Side-chain swaps in an antibody Fv directed at YtxJ

A loop glutamine, just beyond a helix bearing tyrosines and glutamates, marked the site examined on the bacillithiol system redox-active protein YtxJ from Flavobacteriaceae. The binder was an antibody Fv. All structures, and all judgments of whether a swap strengthened, weakened or preserved binding, came from computation rather than measurement.

Target sequence: MGVFGNMFKKSSGQKKEEVKQNNINWIPLKTVDQIKAVTKRSHNKPVGIFKHSTRCAISKTVIKNFDQGFPKELNEKIDIFYIDLLNYRDVSNEVGYEYQVLHQSPQFLLINKGEAVLHASHYDITQIDLEKILK

Starting Fv: VH: EVQLVQSGAEVKKPGASVKVSCKASGYTFTRVNIHWVRQAPGQGLEWIGYIKPFSEKTTYARKFQGRVTMTADTSTSTVYMELSSLRSEDTAVYYCARHHLSYRNAFAYWGQGTLVTVSS VL: DVQVTQSPSSLSASVGDRVTITCRSSQSARNYTGTNLLSWYLHKPGKAPQLLIYEASKRVSGVPDRFSGSGSGTDFTLTISSLQPEDFATYYCQQNKFGSYTFGQGTKVEIK

Modelled complex:
């Protein structure tokens, strides 16, 4: 039973994973065809779209703060997609055309019945009171 | 250059339907919504609705819900607006219009208009 | 539903006059970024409407600078600083926030 406690202790040195709190049930948006589904879904339930750049320090800070400030209960009232701007630039461009919003990074769009009823960019994203908007 | 070219004038009887076409050119048809607006004689401009040609979703003004249908044919870059159960007050010039992304939702481009006359 | 009301319904003016048209929306045209989604159009019989002003105060490229827009929220104004012969037309405001594309009833500007 106590075989090689040192090996066990070394391997039990545990992944020092910082448990990242993900309050938002993020849905990846990776194809242009998914945008049709987003528009359709937005006629039944509001949809969020977050444009995120993984290489941008501002974008990293904004998405973290947006997630941390999101009440988990709102996942029942809104579906939130994210776009990785480095890998899915074509998808980001077509979101701009579909919802008639000029691209910015980072950017959040709130879609209801096919319209961007709200959009915000940069640090303004953290000022959105989604709980008040969605009540 | 952006152009919206509409079908010709129509004369209809009460209770009939009319289908007006709007052929788009000079841009990528699927990337811009097409709106319909009408003006009855002696009246102002009245928004009817729009279609998103890419997603095929439509939004109609409440007044026209249940009587208007908009469709798009991407192979011909053409939008259609059909208005059913016509009445004399549906006599109007019908316009298709689209926005310019730099001007938000404002209608920068218009078709030439299609006169629809509803008379007994 | 959004209701948009213009004042006056018509006016008579001479070339060179300053003309002011007001537009009132039953709901704020202002979005969360502070942008007023209100537009102004010129319309002449037999022609398609022409966009003049977007976002309450921004002139479309090629529109003469005698046209200016102002206002915020629910109350907006179009001003023509010195009326020209080609400016006799009907003017419409339009509120286009949240998929509402409601036009005002129009203001007819006639030659005195």
């Amino acid at each position: 039973m106590g075989v090689f406690g040192n090996m066990f202790k070394k391997s039990s040195g545990q992944k020092k994973e910082e448990v990242k709190q993900n309050n938002i049930n993020w849905i990846p948006l990776k194809t242009v065809d998914q945008i049709k589904a987003v528009t359709k879904r937005s006629h039944n339930k509001p949809v969020g779209i977050f444009k995120h750049s993984t290489r941008c320090a501002i974008s990293k800070t904004v998405i973290k703060n947006f997630d941390q400030g999101f009440p988990k209960e709102l996942n029942e009232k809104i579906d939130i997609f994210y776009i990785d701007l480095l890998n899915y630039r074509d998808v980001s461009n077509e979101v701009g055309y579909e919802y008639q919003v000029l691209h910015q990074s980072p950017q959040f769009l709130l879609i209801n019945k096919g319209e961007a009823v709200l959009h915000a960019s940069h640090y303004d994203i953290t000022q959105i009171d989604l709980e008040k908007i969605l009540k | 250059e952006v152009q919206l070219v509409q079908s010709g004038a129509e004369v209809k009887k009460p209770g009939a339907s009319v289908k007006v076409s709007c052929k788009a050119s000079g841009y990528t048809f699927t990337r811009v919504n097409i709106h319909w607006v009408r003006q009855a004689p002696g009246q102002g401009l009245e928004w009817i609705g729009y279609i998103k040609p890419f997603s095929e979703k439509t939004t109609y003004a409440r007044k026209f819900q249940g009587r208007v249908t908009m469709t798009a044919d991407t192979s011909t870059s053409t939008v259609y607006m059909e208005l059913s159960s016509l009445r004399s007050e549906d006599t109007a010039v019908y316009y298709c219009a689209r926005h310019h992304l730099s001007y938000r939702n404002a209608f920068a481009y218009w078709g030439q208009g299609t006169l629809v006359t509803v008379s007994s | 539903d959004v209701q948009v009301t213009q004042s006056p319904s018509s006016l008579s003016a001479s070339v060179g006059d300053r003309v002011t048209i007001t537009c009132r929306s039953s709901q704020s045209a202002r979005n969360y970024t502070g942008t007023n989604l209100l537009s102004w159009y010129l319309h002449k019989p037999g022609k398609a409407p022409q966009l003049l002003i977007y976002e309450a105060s921004k002139r479309v490229s090629g529109v003469p600078d005698r046209f200016s827009g102002s206002g915020s929220g629910t109350d907006f104004t179009l001003t023509i600083s010195s009326l020209q012969p080609e400016d006799f037309a009907t003017y419409y405001c339009q509120q286009n926030k949240f998929g509402s594309y409601t036009f005002g009833q129009g203001t007819k500007v006639e030659i005195k």

Numbering ran sequentially along each chain and followed no antibody scheme. Each step was built on and compared with the running best, initially the starting Fv.

1. The model suggested that heavy-chain R31E and R104H together left affinity far lower than before. In CDR-H1, R31 had formed a salt bridge with target E94 and rested against target Y97, while R104 in CDR-H3 had hydrogen-bonded to target H119. The variant could not be placed reliably, so its contacts were unknown. Repulsion from target E94 was plausible, but the swaps could not be judged separately. Neither was kept.

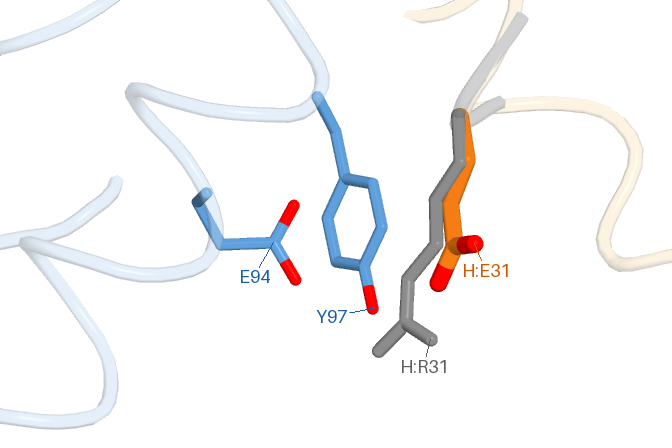
Heavy-chain R31E, overlaid on the earlier design's pose, with the old side chain in gray, the new one in orange and target E94 and Y97 in blue. Dashes in these pictures mark polar contacts in a single prediction; the description keeps to bonds found in a majority of the models.

2. Heavy-chain V32F and H99I likely made the Fv a far tighter binder than the running best. In CDR-H1, valine had made no lasting contact, whereas phenylalanine lay against target Y97. In CDR-H3, isoleucine gave up histidine's hydrogen bond to target Q100 but still touched that residue, and heavy-chain L101 now also reached target Y97. Better burial of this tyrosine may have explained the gain, although neither swap was tested alone. Both were carried forward.

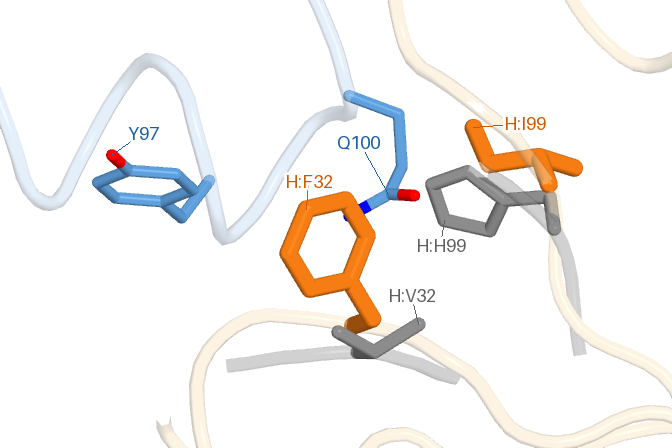
Heavy-chain V32F and H99I with target Y97 and Q100.

3. Given heavy-chain I99R, the Fv was expected to bind the target worse. Arginine met target Q100 as isoleucine had, but gained no salt bridge or hydrogen bond to the target. A long, charged side chain was probably costly to bury without such a partner. Isoleucine stayed.

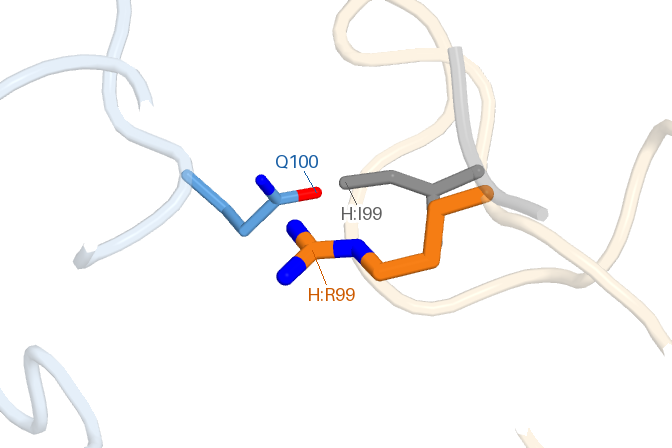
Heavy-chain I99R beside target Q100.

4. For heavy-chain S102V, the prediction was that binding held roughly steady. Neither serine nor valine at this CDR-H3 position touched the target consistently, so the added nonpolar surface presumably had nothing to cover. The swap was not adopted.

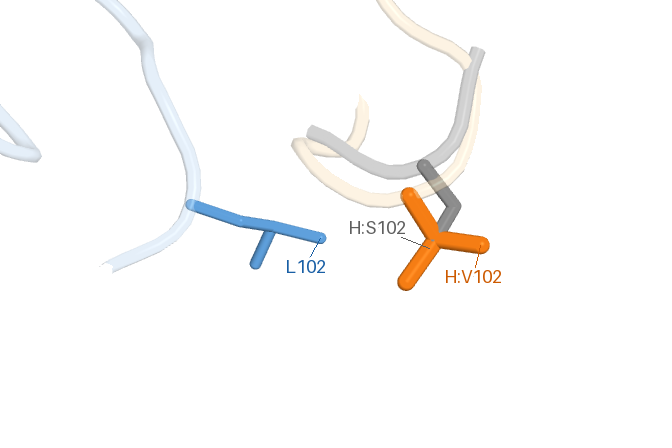
Heavy-chain S102V with target L102.

5. The model suggested that heavy-chain S55Y lowered affinity. This CDR-H2 serine had sat against target T39 and hydrogen-bonded to target E98. Tyrosine instead leaned on target K36 and E98 without that bond. Heavy-chain K52 also lost its hold on target G114, and heavy-chain F54 left target V32, suggesting that the large ring displaced its neighbors. Serine was retained.

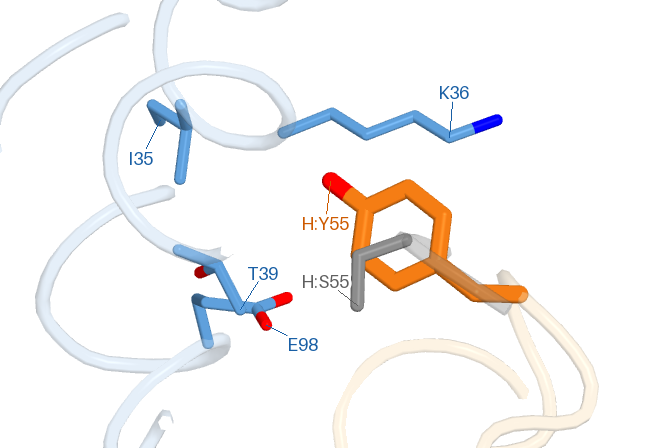
Heavy-chain S55Y among target I35, K36, T39 and E98.

6. Light-chain T33F likely made the Fv a tighter binder than the running best. The CDR-L1 threonine had only grazed target H119, whereas phenylalanine settled against target A120 and D124. The larger, nonpolar side chain apparently covered surface that threonine could not reach. This variant became the running best.

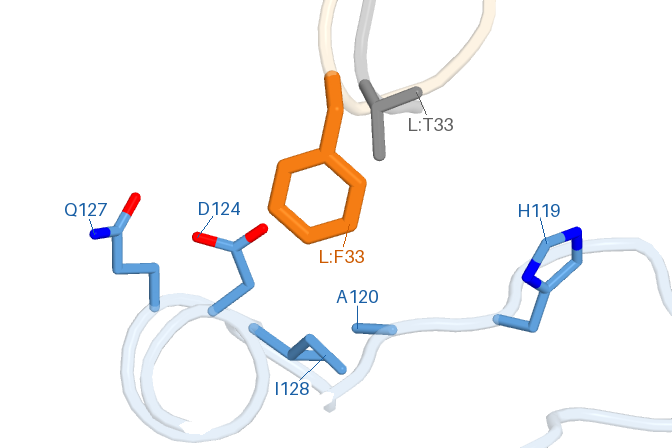
Light-chain T33F with target H119, A120, D124, Q127 and I128.

7. With heavy-chain R31Y and S55N, the Fv was expected to bind far worse. Tyrosine preserved the contact with target Y97 and a backbone hydrogen bond to target Q100, but not the salt bridge to target E94. Asparagine kept neither of serine's contacts. Heavy-chain Y50 and K52 lost contacts with target E115 and G114, respectively, although light-chain F33 gained one with target I128. Either swap could have been responsible, and both were dropped.

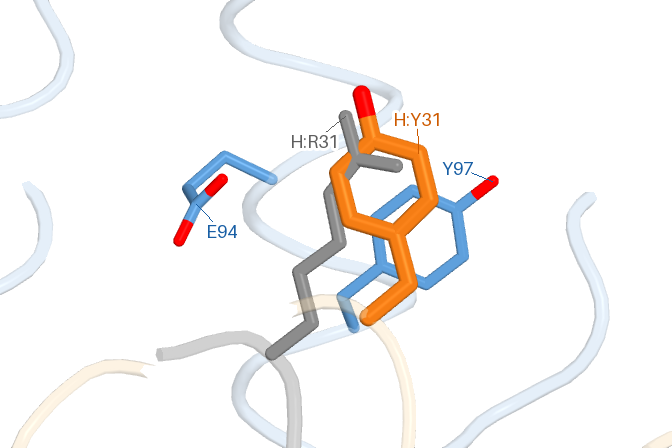
Heavy-chain R31Y with target E94 and Y97.

8. The computed result for light-chain F33Y was that binding deteriorated sharply. Both rings lay against target A120 and D124, so the contacts did not explain the loss. One possibility was that the added hydroxyl was shielded from water without finding a partner. Phenylalanine remained.

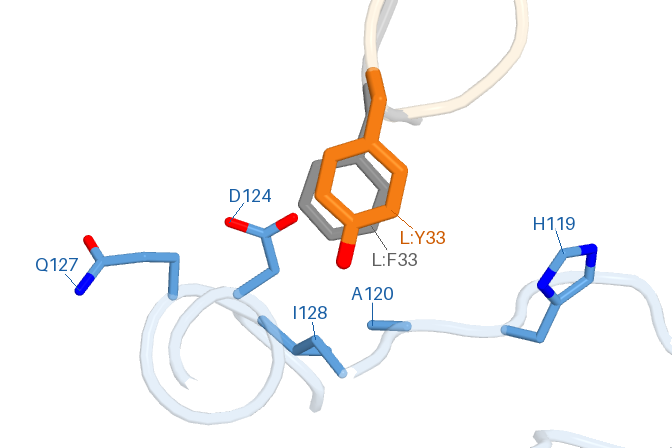
Light-chain F33Y with target H119, A120, D124, Q127 and I128.

9. According to the model, heavy-chain I99Y left affinity lower than before. Tyrosine still touched target Q100 and added a hydrogen bond to the backbone of target Y97. However, heavy-chain N33 no longer rested on target Q100, nor light-chain Y101 on target E115. As with arginine, the side chain may have been too large for the space, and isoleucine was kept.

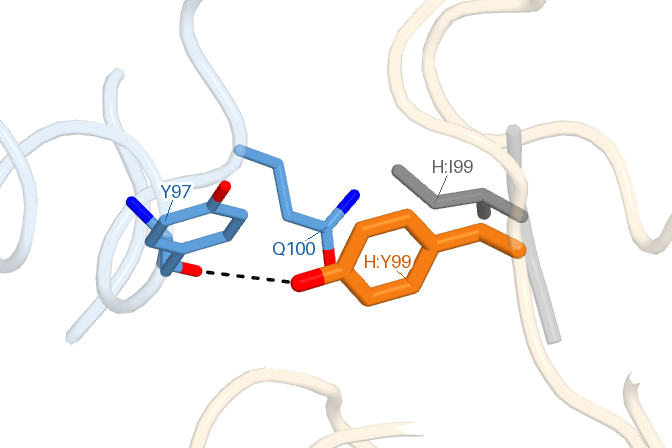
Heavy-chain I99Y beside target Y97 and Q100.

10. Heavy-chain F32Y likely made binding neither appreciably tighter nor looser. Either ring rested on target Y97, and the hydroxyl formed no new bond to the target. The aromatic ring seemed sufficient here, and the running best was unchanged.

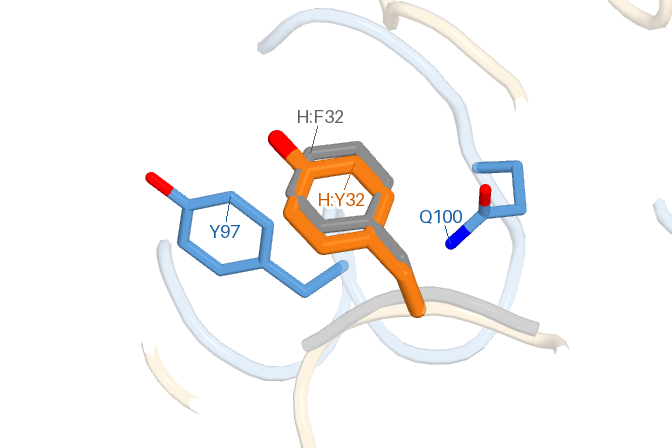
Heavy-chain F32Y beside target Y97 and Q100.

11. Given heavy-chain R31E and K57R, the Fv was predicted to bind far worse. Glutamate hydrogen-bonded to target Y97 but forfeited the salt bridge to target E94. In CDR-H2, arginine kept lysine's contact with target T39, lost that with target H43 and paired with target E98. Heavy-chain F32 also parted from target Y97, and heavy-chain K52 from target G114. The new polar contacts apparently could not offset these losses, and neither swap was kept.

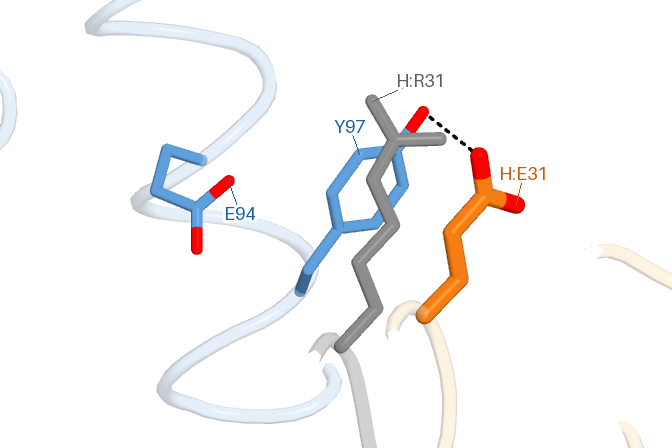
Heavy-chain R31E with target E94 and Y97.

12. For heavy-chain N33H, the prediction was a steep decline in binding. Like the CDR-H1 asparagine, histidine touched target Q100, and it added a hydrogen bond to the backbone of target E98. Heavy-chain K52 gained a salt bridge to that glutamate, but CDR-H2 lost close contacts with target I35, T39 and G114. The bulkier ring may have shifted the neighboring loop at a cost exceeding the value of the new bonds. Asparagine stayed.

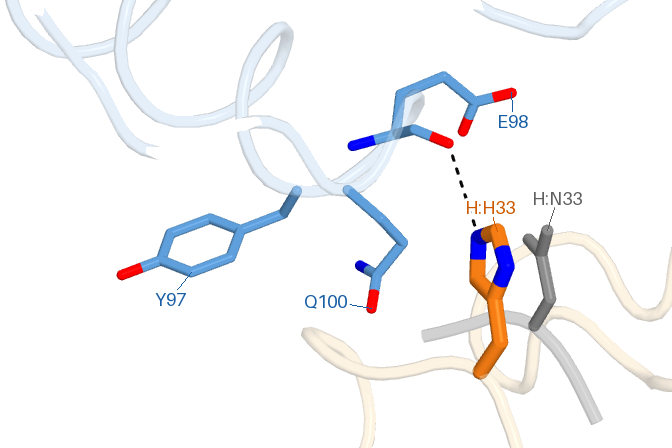
Heavy-chain N33H with target Y97, E98 and Q100.

13. The model suggested that heavy-chain R31H with light-chain Y32L left affinity far lower. Histidine replaced the salt bridge to target E94 with a hydrogen bond. The CDR-L1 tyrosine had nestled against target L118, I128 and I133 and hydrogen-bonded to the backbone of target Q127 and D129; leucine retained only L118 and I133. Contacts with target I35 and E115 were also lost elsewhere. Both swaps plausibly contributed, and both were discarded.

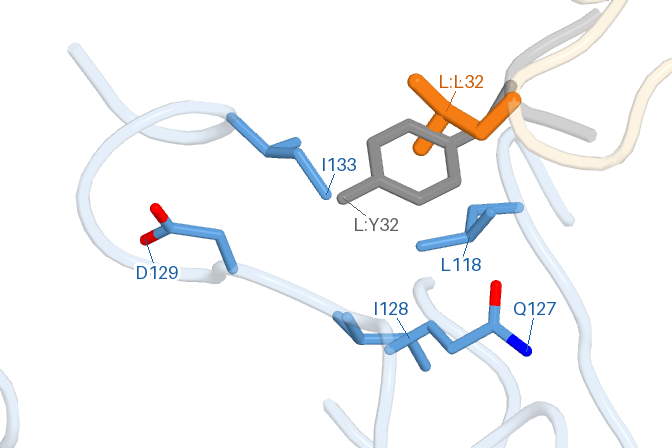
Light-chain Y32L among target L118, Q127, I128, D129 and I133.

14. Heavy-chain T59Y with light-chain F33S likely made a looser binder than the running best. In CDR-H2, threonine had only brushed target K113, and tyrosine did little more with target K113 and E115. Serine lost the ring's contacts with target A120 and D124, and light-chain Y101 no longer rested on target E115. Given step 6, the missing phenylalanine was the likelier cause, though it was not isolated here. Neither swap was retained.

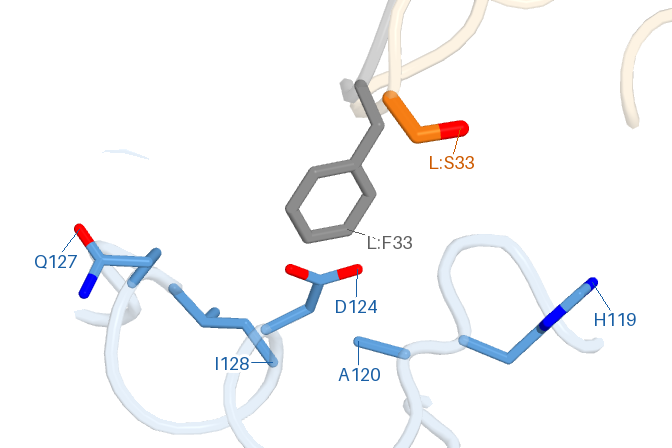
Light-chain F33S with target H119, A120, D124, Q127 and I128.

15. With heavy-chain R31E alone, the Fv was expected to bind worse. Contacts with target Y97 and Q100 survived, but the salt bridge to target E94 did not, consistent with a preference for positive charge opposite that glutamate. Heavy-chain F54 traded target I35 for E94, and heavy-chain S55 left target T39. The decline was smaller than in step 11, suggesting that heavy-chain K57R had added to that loss. The running best stood.

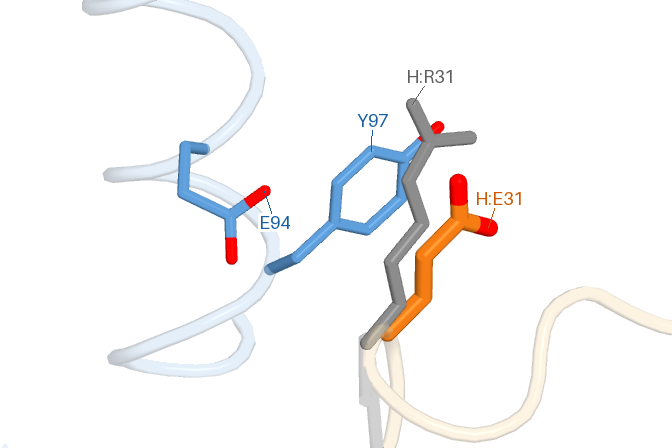
Heavy-chain R31E beside target E94 and Y97.

16. The computed result for heavy-chain K57F was that binding improved. Phenylalanine maintained lysine's contacts with target T39 and H43 and added target K40. A flat, uncharged ring probably covered this helix face better, and removing a positive charge near a target lysine may also have helped. The swap was carried forward.

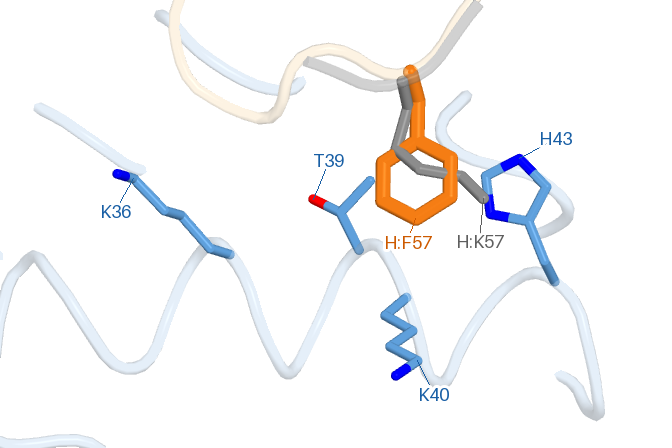
Heavy-chain K57F with target K36, T39, K40 and H43.

17. The model suggested that heavy-chain F54E left affinity far lower than before. This CDR-H2 ring had covered target V32, I35 and K36. Glutamate formed a salt bridge with the lysine but abandoned both nonpolar residues. Heavy-chain S55 also lost target T39 and E98, and light-chain G99 lost its backbone hydrogen bond to target E115. An ion pair seemed a poor substitute for hydrophobic burial, and phenylalanine was kept.

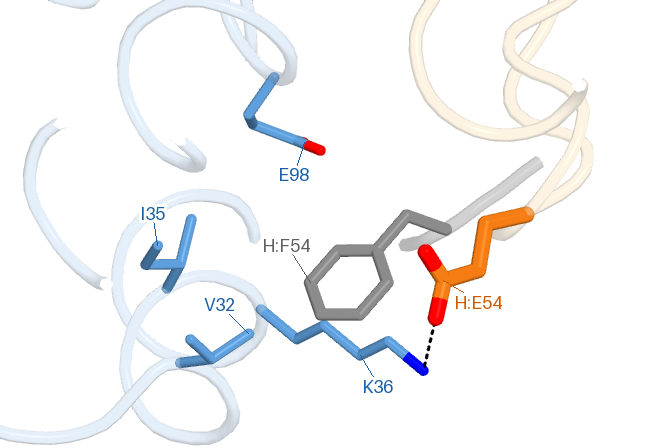
Heavy-chain F54E with target V32, I35, K36 and E98.

The best design overall came from step 16 and carried heavy-chain V32F, K57F and H99I with light-chain T33F. Its interface was modelled with confidence, and it was predicted to bind far better than the starting Fv.

Final Fv: VH: EVQLVQSGAEVKKPGASVKVSCKASGYTFTRFNIHWVRQAPGQGLEWIGYIKPFSEFTTYARKFQGRVTMTADTSTSTVYMELSSLRSEDTAVYYCARIHLSYRNAFAYWGQGTLVTVSS VL: DVQVTQSPSSLSASVGDRVTITCRSSQSARNYFGTNLLSWYLHKPGKAPQLLIYEASKRVSGVPDRFSGSGSGTDFTLTISSLQPEDFATYYCQQNKFGSYTFGQGTKVEIK

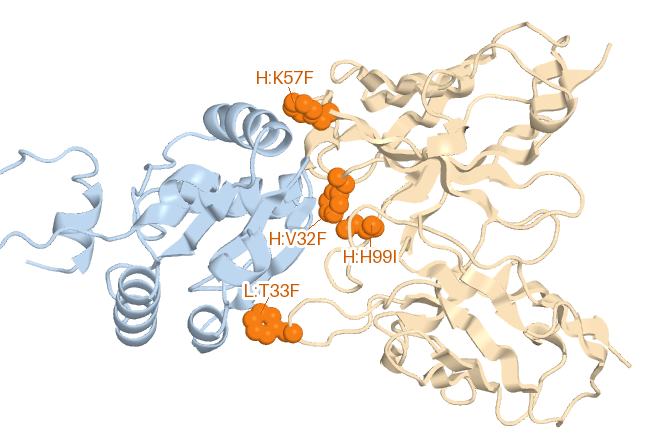
The whole final complex, with the target in pale blue, the binder in pale orange and the side chains that differ from the start as orange spheres.

Taken together, the predictions favored aromatic rings against the target's helices and neighboring surface. These were heavy-chain F54 and F57 along target V32 to H43, phenylalanine or tyrosine at heavy-chain 32 against target Y97, and light-chain F33 against target A120 and D124. Light-chain Y32 probably belonged with them, though it was changed only in a pair. Polar contacts were best served by heavy-chain R31 opposite target E94 and the small heavy-chain S55 beside target E98. Around target Q100, the predictions preferred the modestly sized heavy-chain N33 and I99. Heavy-chain Y50 and K52 and light-chain F98, G99 and Y101 held the stretch from target G114 to V117, but were never varied. The predictions argued against glutamate at heavy-chain 31 or 54, a hydroxyl on the ring at light-chain 33, and added bulk at heavy-chain 33, 55 or 99, even where a swap offered a new hydrogen bond or salt bridge.